# Interface mutations in a minibinder against a Mycobacteriales response regulator

The target is a response regulator from Mycobacteriales.

Target sequence: MTLMNEMRDIASIAADMASTDTSVRVRGAIDFLRLEARCDTFLLAYKTPGAKGFNLITSVGYSEPVARYLTSDIQAKPEFTKQFADQTRVWDWDDVPEFYDSYSGAEVLRPEGFTNGFLMVLHDGAGDMVGMCQGNMERPDFTPRNRSTVEAVRPLFTKYVTKLRTRARARLTPREQEILALLRSGLSNAEISDRLYLSPRTVSTHVERVLRKLGVANRVAAAVQATELELLDAGRDAVTPLP

Starting minibinder sequence: GLSATLQAILDFFAHVLARRFGRSFEEVRKIVFETVDENFGDLVDDDDDDDDVNLTPDDFEELLRLVAAKLA

Folding the sequences together gives this model.
């Protein structure tokens, strides 16, 4: 029954990647990469314009200190210069021979047991960087097939990261964040009015502003988007150990 | 034309099955894509603007079963 279990597992990954729910698609794509690109770890992050570092979306298999390092101002480090100068391809350590003995390689990643890794910069249709993903592996090889596998999921990750970055740029006020959380929980405007001690007219105004800032047509769409964003923001709770 | 996501999934299936059955990737890939066309062709064509895939979990399991039977 090992073959039947394997077929069931890969069908489940395929079904996740085919999901209409973008957060499920992202989780499926991560599982796909771990199996097919043979990466032991994975990290996805978005870029706030002008920031030096990255905002972590999810991390699988990295220790917290390593994940923080990899989302710091790595663009300023010499061993990352090529990858951020040419954002059109996937880069591995074999493409950057100095990486292995660099600070990032020798002092941060190799002590964790990693001997190779990849970086894929994500950019929008205008060519601006919107984020990146990385993975590392204990095995030294990263084949052309592994690289093609990572390239295949670039559009999915780009779409997802762009969506999150757009929400971050919308900058909901603290009150609007409270309103969105209550919408996600299914409360009516009357229930929100009672909960927050606001008039129904004030609640209606806040709801309208939240819809406009999120770019959605109605409260159901806002609740769905809030759920997607909350699942990603729970990345600190969703770190999955590698086997 | 198949969507990029579906092509990635089908390549994934071909790699797994080729390794499992001791066959070349190119041979198995051909069988996977032919099997999709034969059994799901109406569901997988034509959405160039959208990376949606119109196959269910059961469809993916059936596809794998059909290809595995051809490789046996």
């Amino acid at each position: 029954m090992t073959l039947m279990n394997e077929m069931r597992d890969i069908a489940s990954i395929a079904a996740d990647m085919a999901s209409t729910d973008t957060s499920v698609r992202v989780r499926g794509a991560i599982d796909f990469l771990r199996l097919e690109a043979r990466c032991d770890t994975f990290l996805l992050a978005y870029k706030t314009p002008g920031a030096k570092g990255f905002n972590l979306i999810t991390s699988v298999g990295y220790s917290e200190p390593v994940a923080r390092y990899l989302t710091s101002d790595i663009q300023a480090k010499p061993e990352f210069t090529k990858q951020f100068a040419d954002q059109t391809r996937v880069w591995d350590w074999d493409d950057v021979p100095e990486f292995y003995d660099s600070y990032s390689g020798a002092e941060v990643l190799r002590p964790e047991g990693f001997t190779n890794g990849f970086l894929m910069v994500l950019h929008d249709g205008a060519g601006d960087m919107v984020g990146m993903c990385q993975g590392n592996m204990e095995r030294p090889d990263f084949t052309p097939r592994n690289r093609s596998t990572v390239e295949a999921v670039r559009p999915l990750f780009t779409k997802y990261v762009t969506k999150l970055r757009t929400r971050a740029r919308a900058r909901l006020t603290p009150r609007e964040q409270e309103i969105l959380a209550l919408l996600r929980s299914g409360l009516s405007n009357a229930e929100i009015s009672d909960r927050l001690y606001l008039s129904p007219r004030t609640v209606s105004t806040h709801v309208e502003r939240v819809l406009r800032k999120l770019g959605v047509a109605n409260r159901v769409a806002a609740a769905v988007q809030a759920t997607e964003l909350e699942l990603l923001d729970a990345g600190r709770d969703a770190v999955t150990p590698l086997p | 034309g198949l969507s990029a996501t579906l092509q990635a999934i089908l390549d994934f299936f071909a790699h797994v099955l080729a390794r499992r059955f001791g066959r070349s990737f190119e041979e198995v890939r051909k069988i996977v894509f032919e099997t999709v066309d034969e059994n799901f062709g109406d569901l997988v064509d034509d959405d160039d603007d959208d990376d949606d895939v119109n196959l269910t979990p059961d469809d993916f399991e059936e596809l794998l079963r059909l290809v595995a039977a051809k490789l046996a």

All structures and effects on binding described here are computational predictions, not measurements.

## The middle of helix 1 and the loop before helix 3

The first mutant changes D to N at position 11, in helix 1 of the binder, where the aspartate only grazes target R145. With this mutation introduced, the predicted affinity holds steady. The asparagine has no persistent partner on the target, which suggests that the charge at this peripheral site matters little. The starting sequence remains the working design.

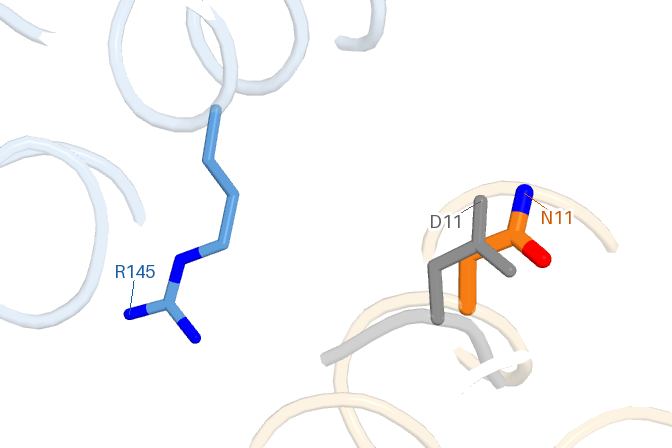
D to N at binder position 11, with the old side chain in gray, the new one in orange and target R145 in blue. Throughout, dashed lines are the polar contacts of just the one model drawn; only those that persist from model to model count as bonds in the text.

The next mutation is F to E at position 12, where the binder's phenylalanine lies among target I10, I13, F32, L35 and E36. Predicted affinity is greatly diminished relative to the working design, and the mutation is discarded. No reliable bound arrangement emerges. A likely reason is that a carboxylate is costly to bury among nonpolar side chains, particularly beside the negative charge of target E36.

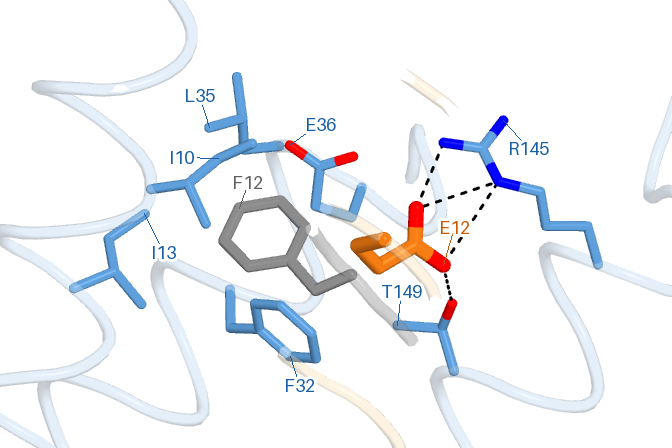
F to E at binder position 12, with target I10, I13, F32, L35, E36, R145 and T149.

In the loop before helix 3, L to I at position 55 replaces a leucine that brushes target A18. The modelled grip of this mutant loosens, so leucine stays. The isoleucine makes only glancing contact with target A15, and the backbone hydrogen bond from binder D51 to target R25 disappears. Branching closer to the backbone may alter the shape of the loop, although the contacts do not establish a cause.

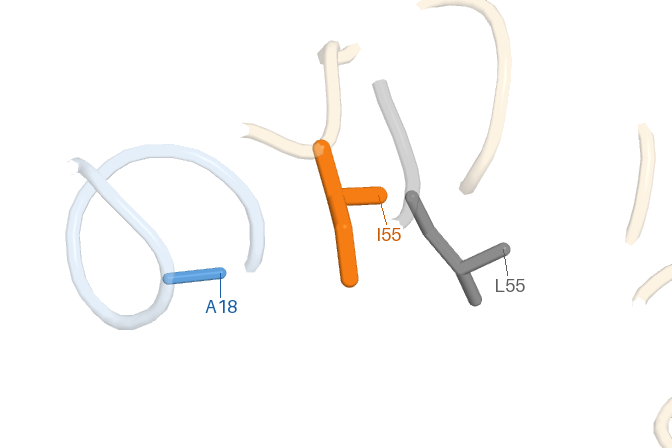
L to I at binder position 55, with target A18.

Back in helix 1, F to Y at position 12 adds a hydroxyl to the ring that sits among target I10, I13, F32, L35 and E36. We would expect this mutant to bind far more weakly than the working design, and it is set aside. The binder cannot be placed on the target with confidence. Aromatic character alone appears insufficient, perhaps because the pocket offers the hydroxyl no room or no suitable hydrogen-bonding partner.

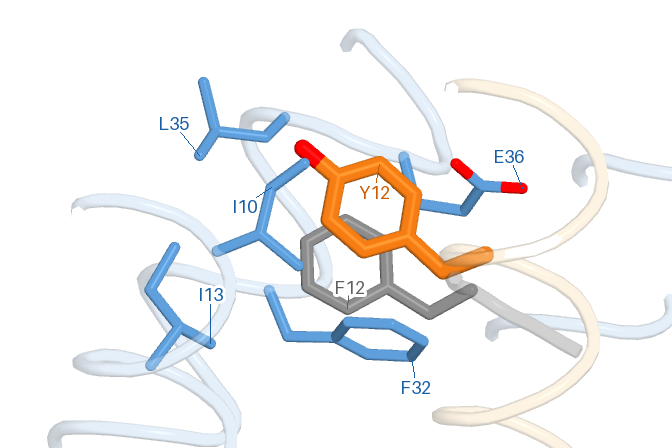
F to Y at binder position 12, with target I10, I13, F32, L35 and E36.

The loop mutation D to L at position 52 removes an aspartate in marginal contact with target R25. With leucine introduced, computed affinity stays about level, and the working design is unchanged. The leucine finds no lasting contact. The backbone hydrogen bond between binder D51 and target R25 is lost again, now without evident cost, so its loss alone probably does not explain the result at position 55.

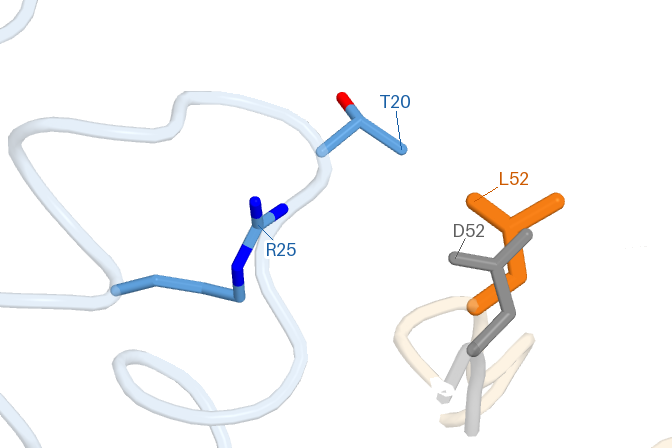
D to L at binder position 52, with target T20 and R25.

A double mutant combines F to Y at position 12 with L to D at position 64. The phenylalanine occupies the pocket around target F32 and L35, while the leucine, in helix 3, rests against target M7, I10 and A11. Predicted affinity is far below that of the working design, and neither mutation is kept. No dependable complex is obtained. Aspartate plausibly suits that nonpolar patch poorly, but tyrosine alone already carries a large penalty, so the effect of position 64 cannot be separated.

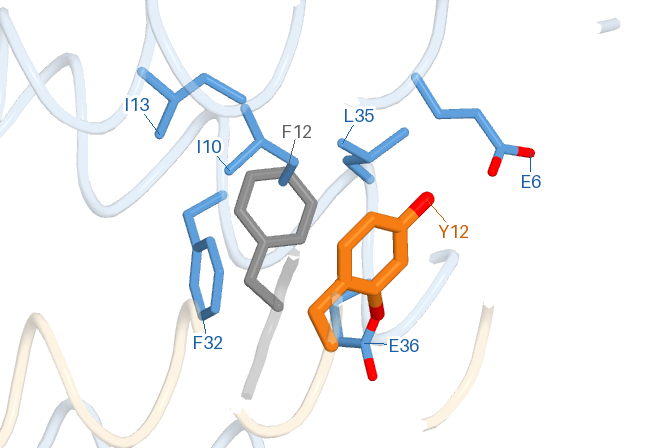
F to Y at binder position 12 in the double mutant, with target E6, I10, I13, F32, L35 and E36.

The mutation F to N at position 12 substitutes a small, neutral amide for the ring that meets target I10, I13, F32, L35 and E36. The predicted grip loosens sharply, and phenylalanine is retained. Once more the binding mode is unresolved. Taken together, glutamate, tyrosine and asparagine suggest that this pocket needs a large, wholly nonpolar occupant.

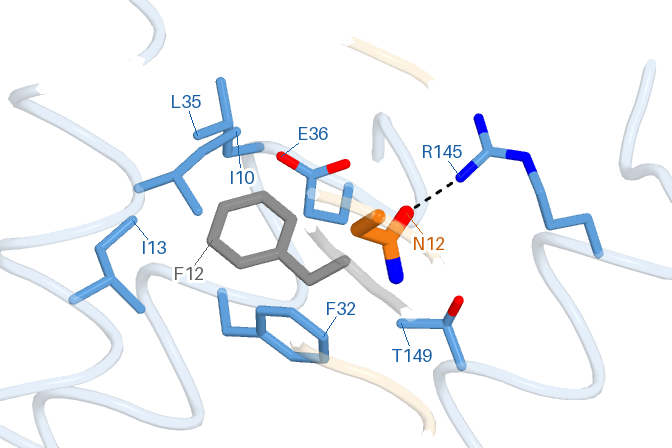
F to N at binder position 12, with target I10, I13, F32, L35, E36, R145 and T149.

## Helices 1 and 3 against the target's helical face

In helix 3, P to E at position 57 replaces a proline that lies against target A15. Binding is expected to be stronger, and this mutant becomes the working design. The glutamate keeps the contact with A15 and extends to target A11 and S12. Its longer, flexible side chain probably covers more of the target helix, though removing proline may also help the local backbone. No salt bridge appears at this position.

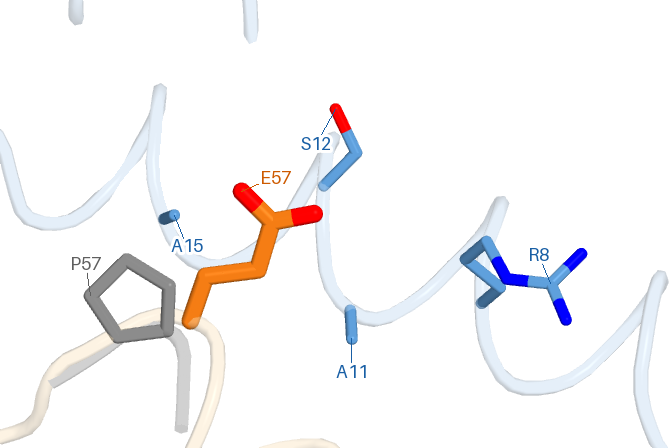
P to E at binder position 57, with target R8, A11, S12 and A15.

Near the start of helix 1, T to I at position 5 changes a threonine that, in the working design, only skims target M17 and L156. With isoleucine introduced, predicted affinity rises, and the mutation is carried forward. The new side chain settles against both residues, and elsewhere binder H15 gains a hydrogen bond to target E36. Exchanging a hydroxyl for additional hydrocarbon likely gives a better match to this hydrophobic patch.

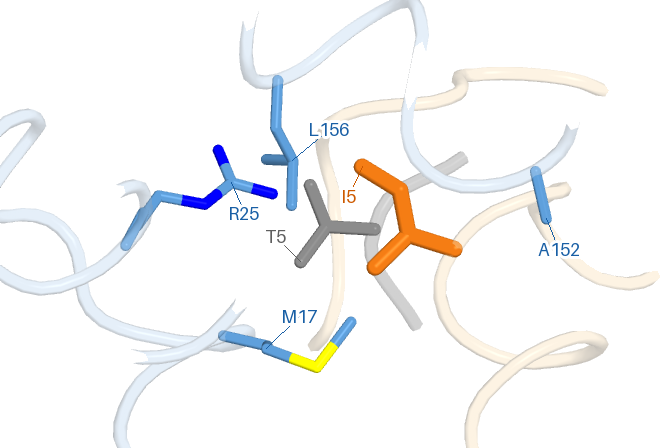
T to I at binder position 5, with target M17, R25, A152 and L156.

The next mutant pairs H to R at position 15 with E to Q at position 57. The histidine, in helix 1, contacts target E36 and R145 and hydrogen bonds to the former, while the glutamate lies along target A11, S12 and A15. Computed affinity improves over the working design, which takes on both mutations. The arginine keeps the histidine's neighbours and forms a salt bridge with E36, despite approaching the like charge of R145. The glutamine covers the same residues as the glutamate, and binder L17 now reaches target M7. The salt bridge is a plausible contributor, but neither mutation is isolated.

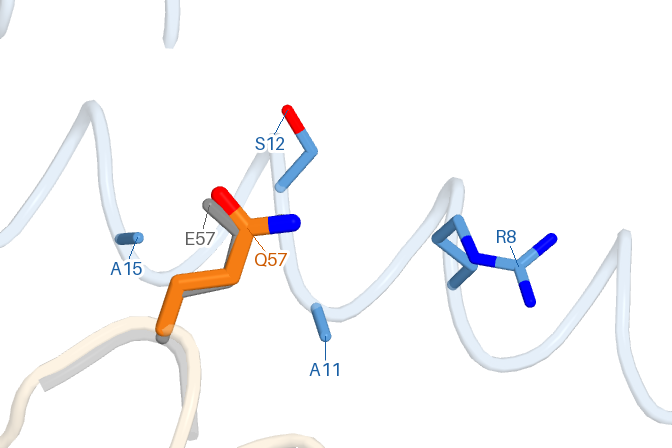
E to Q at binder position 57, with target R8, A11, S12 and A15.

Further along helix 1, V to Y at position 16 enlarges a side chain that meets target E6 and I10. The modelled grip neither tightens nor loosens appreciably, and valine stays. The tyrosine keeps those contacts, hydrogen bonds to E6 and reaches target M7, while binder E61 meets target R8. However, binder L17 leaves M7, binder R19 loses a salt bridge with E6, and binder R20 loses a hydrogen bond to the backbone of target M1. The gains and losses may roughly cancel.

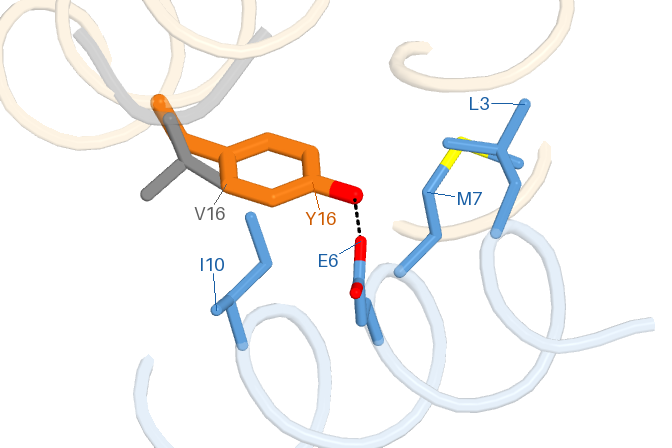
V to Y at binder position 16, with target L3, E6, M7 and I10.

## The surroundings of the hydrophobic core

Two helix 1 mutations come together next: I to K at position 5 and A to Y at position 8. The isoleucine touches target L156, and the alanine touches target F32. We would expect much weaker binding than for the working design, and the pair is dropped. The lysine lies against target A18, close to the positive charge of target R25, while the tyrosine contacts target M17, F32 and A152. Other contacts shift too: binder R19 trades target E6 for E36, and binder V16 and L17 lose target E6 and M7, respectively. Charge repulsion, loss of the L156 contact and crowding by the tyrosine could each contribute.

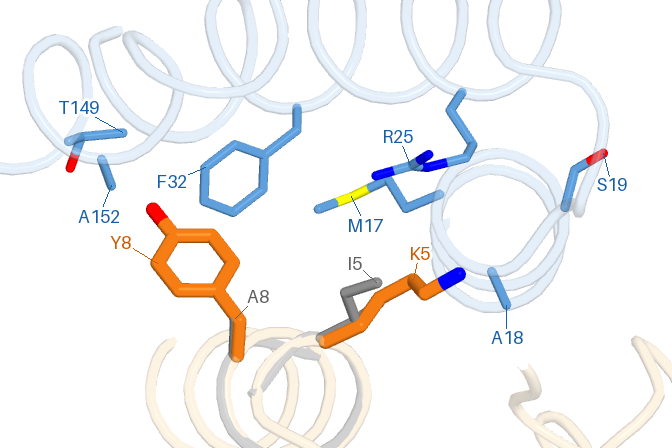
I to K at binder position 5 and A to Y at position 8, with the old binder laid onto the new pose and target M17, A18, S19, R25, F32, T149 and A152 drawn.

The mutation R to F at position 15 replaces the arginine that pairs with target E36 and lies beside target R145. With phenylalanine introduced, predicted affinity falls, so arginine is kept. The ring touches R145 but no longer engages E36, and binder L17 parts from target M7. The interaction with E36 seems to be worth more than relief from the nearby like charge.

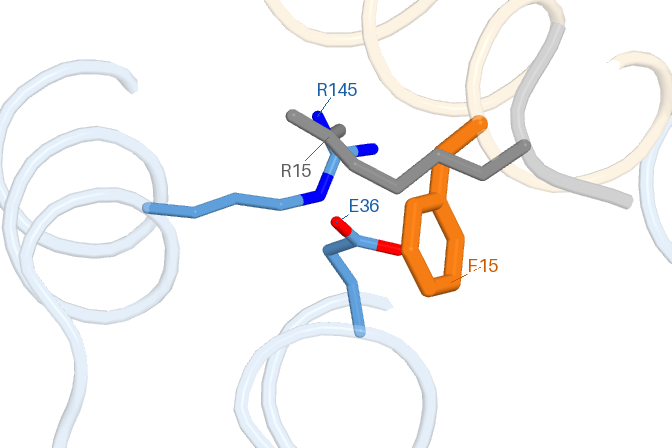
R to F at binder position 15, with target E36 and R145.

Another mutant joins A to M at position 8 with F to L at position 60. The alanine adjoins target F32, and the phenylalanine, in helix 3, spans target A11, A14, A15 and A18. Predicted affinity is diminished, and the working design stands. The methionine reaches target M17, F32, A152 and V153, whereas the leucine retains only A14 and A15. Binder F13 picks up target A11, but binder I9 and L17 lose target M17 and M7, respectively. A broad ring may cover the alanine-rich surface better than leucine, or the methionine may displace its neighbours; this mutant cannot distinguish the two.

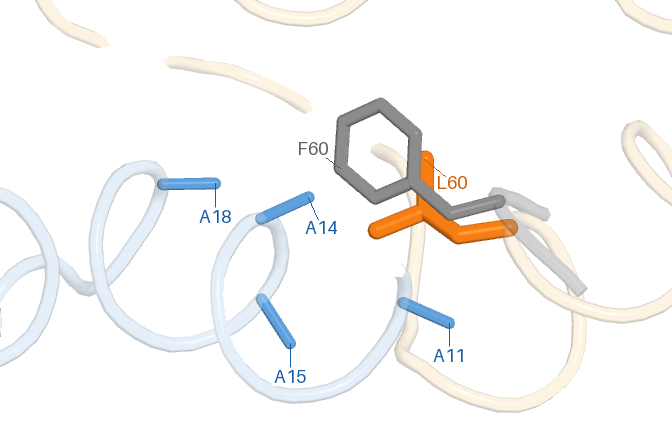
F to L at binder position 60, with target A11, A14, A15 and A18.

At the end of helix 1, F to Y at position 21 modifies a ring that leans on target L3. The predicted grip is essentially unchanged, and phenylalanine remains. The tyrosine makes the same contact, probably because its hydroxyl can face solvent at this edge of the interface, in contrast to the same mutation at position 12.

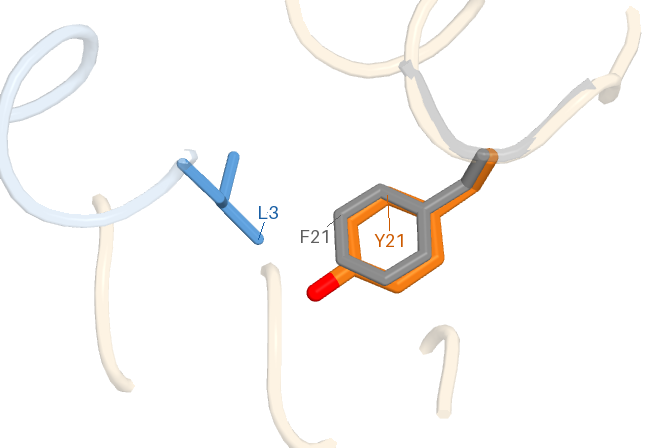
F to Y at binder position 21, with target L3.

## The interface as a whole

The best design overall carries T to I at position 5, H to R at position 15 and P to Q at position 57, the last by way of glutamate. It is predicted to bind far better than the starting design.

Final minibinder sequence: GLSAILQAILDFFARVLARRFGRSFEEVRKIVFETVDENFGDLVDDDDDDDDVNLTQDDFEELLRLVAAKLA

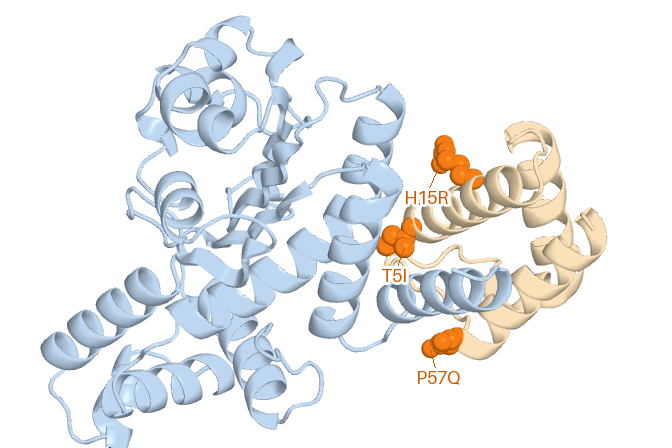
The whole final complex, with the target in pale blue, the binder in pale orange and side chains that differ from the start as orange spheres.

The predictions favor a hydrophobic face built from binder helices 1 and 3. Its clearest requirement is phenylalanine at position 12, against target I10, F32, L35 and E36. Position 5 favors a nonpolar side chain such as isoleucine that reaches target L156. Binder I9, F13, V16, F60 and L64 complete this face, with a small alanine at position 8, although their individual contributions are less certain. Around that core, the favored design places arginine at position 15 to pair with target E36, and a long polar side chain at position 57 along target A11, S12 and A15. Binder R19 and R20, never mutated, form salt bridges with target E6.

The predictions argue against polar groups at position 12, even a single hydroxyl, and against phenylalanine at 15 or isoleucine at 55. They also disfavor lysine at 5 combined with tyrosine at 8, and methionine at 8 combined with leucine at 60. Binder positions 11, 16, 21 and 52 tolerate the mutations examined, but without a predicted gain in affinity.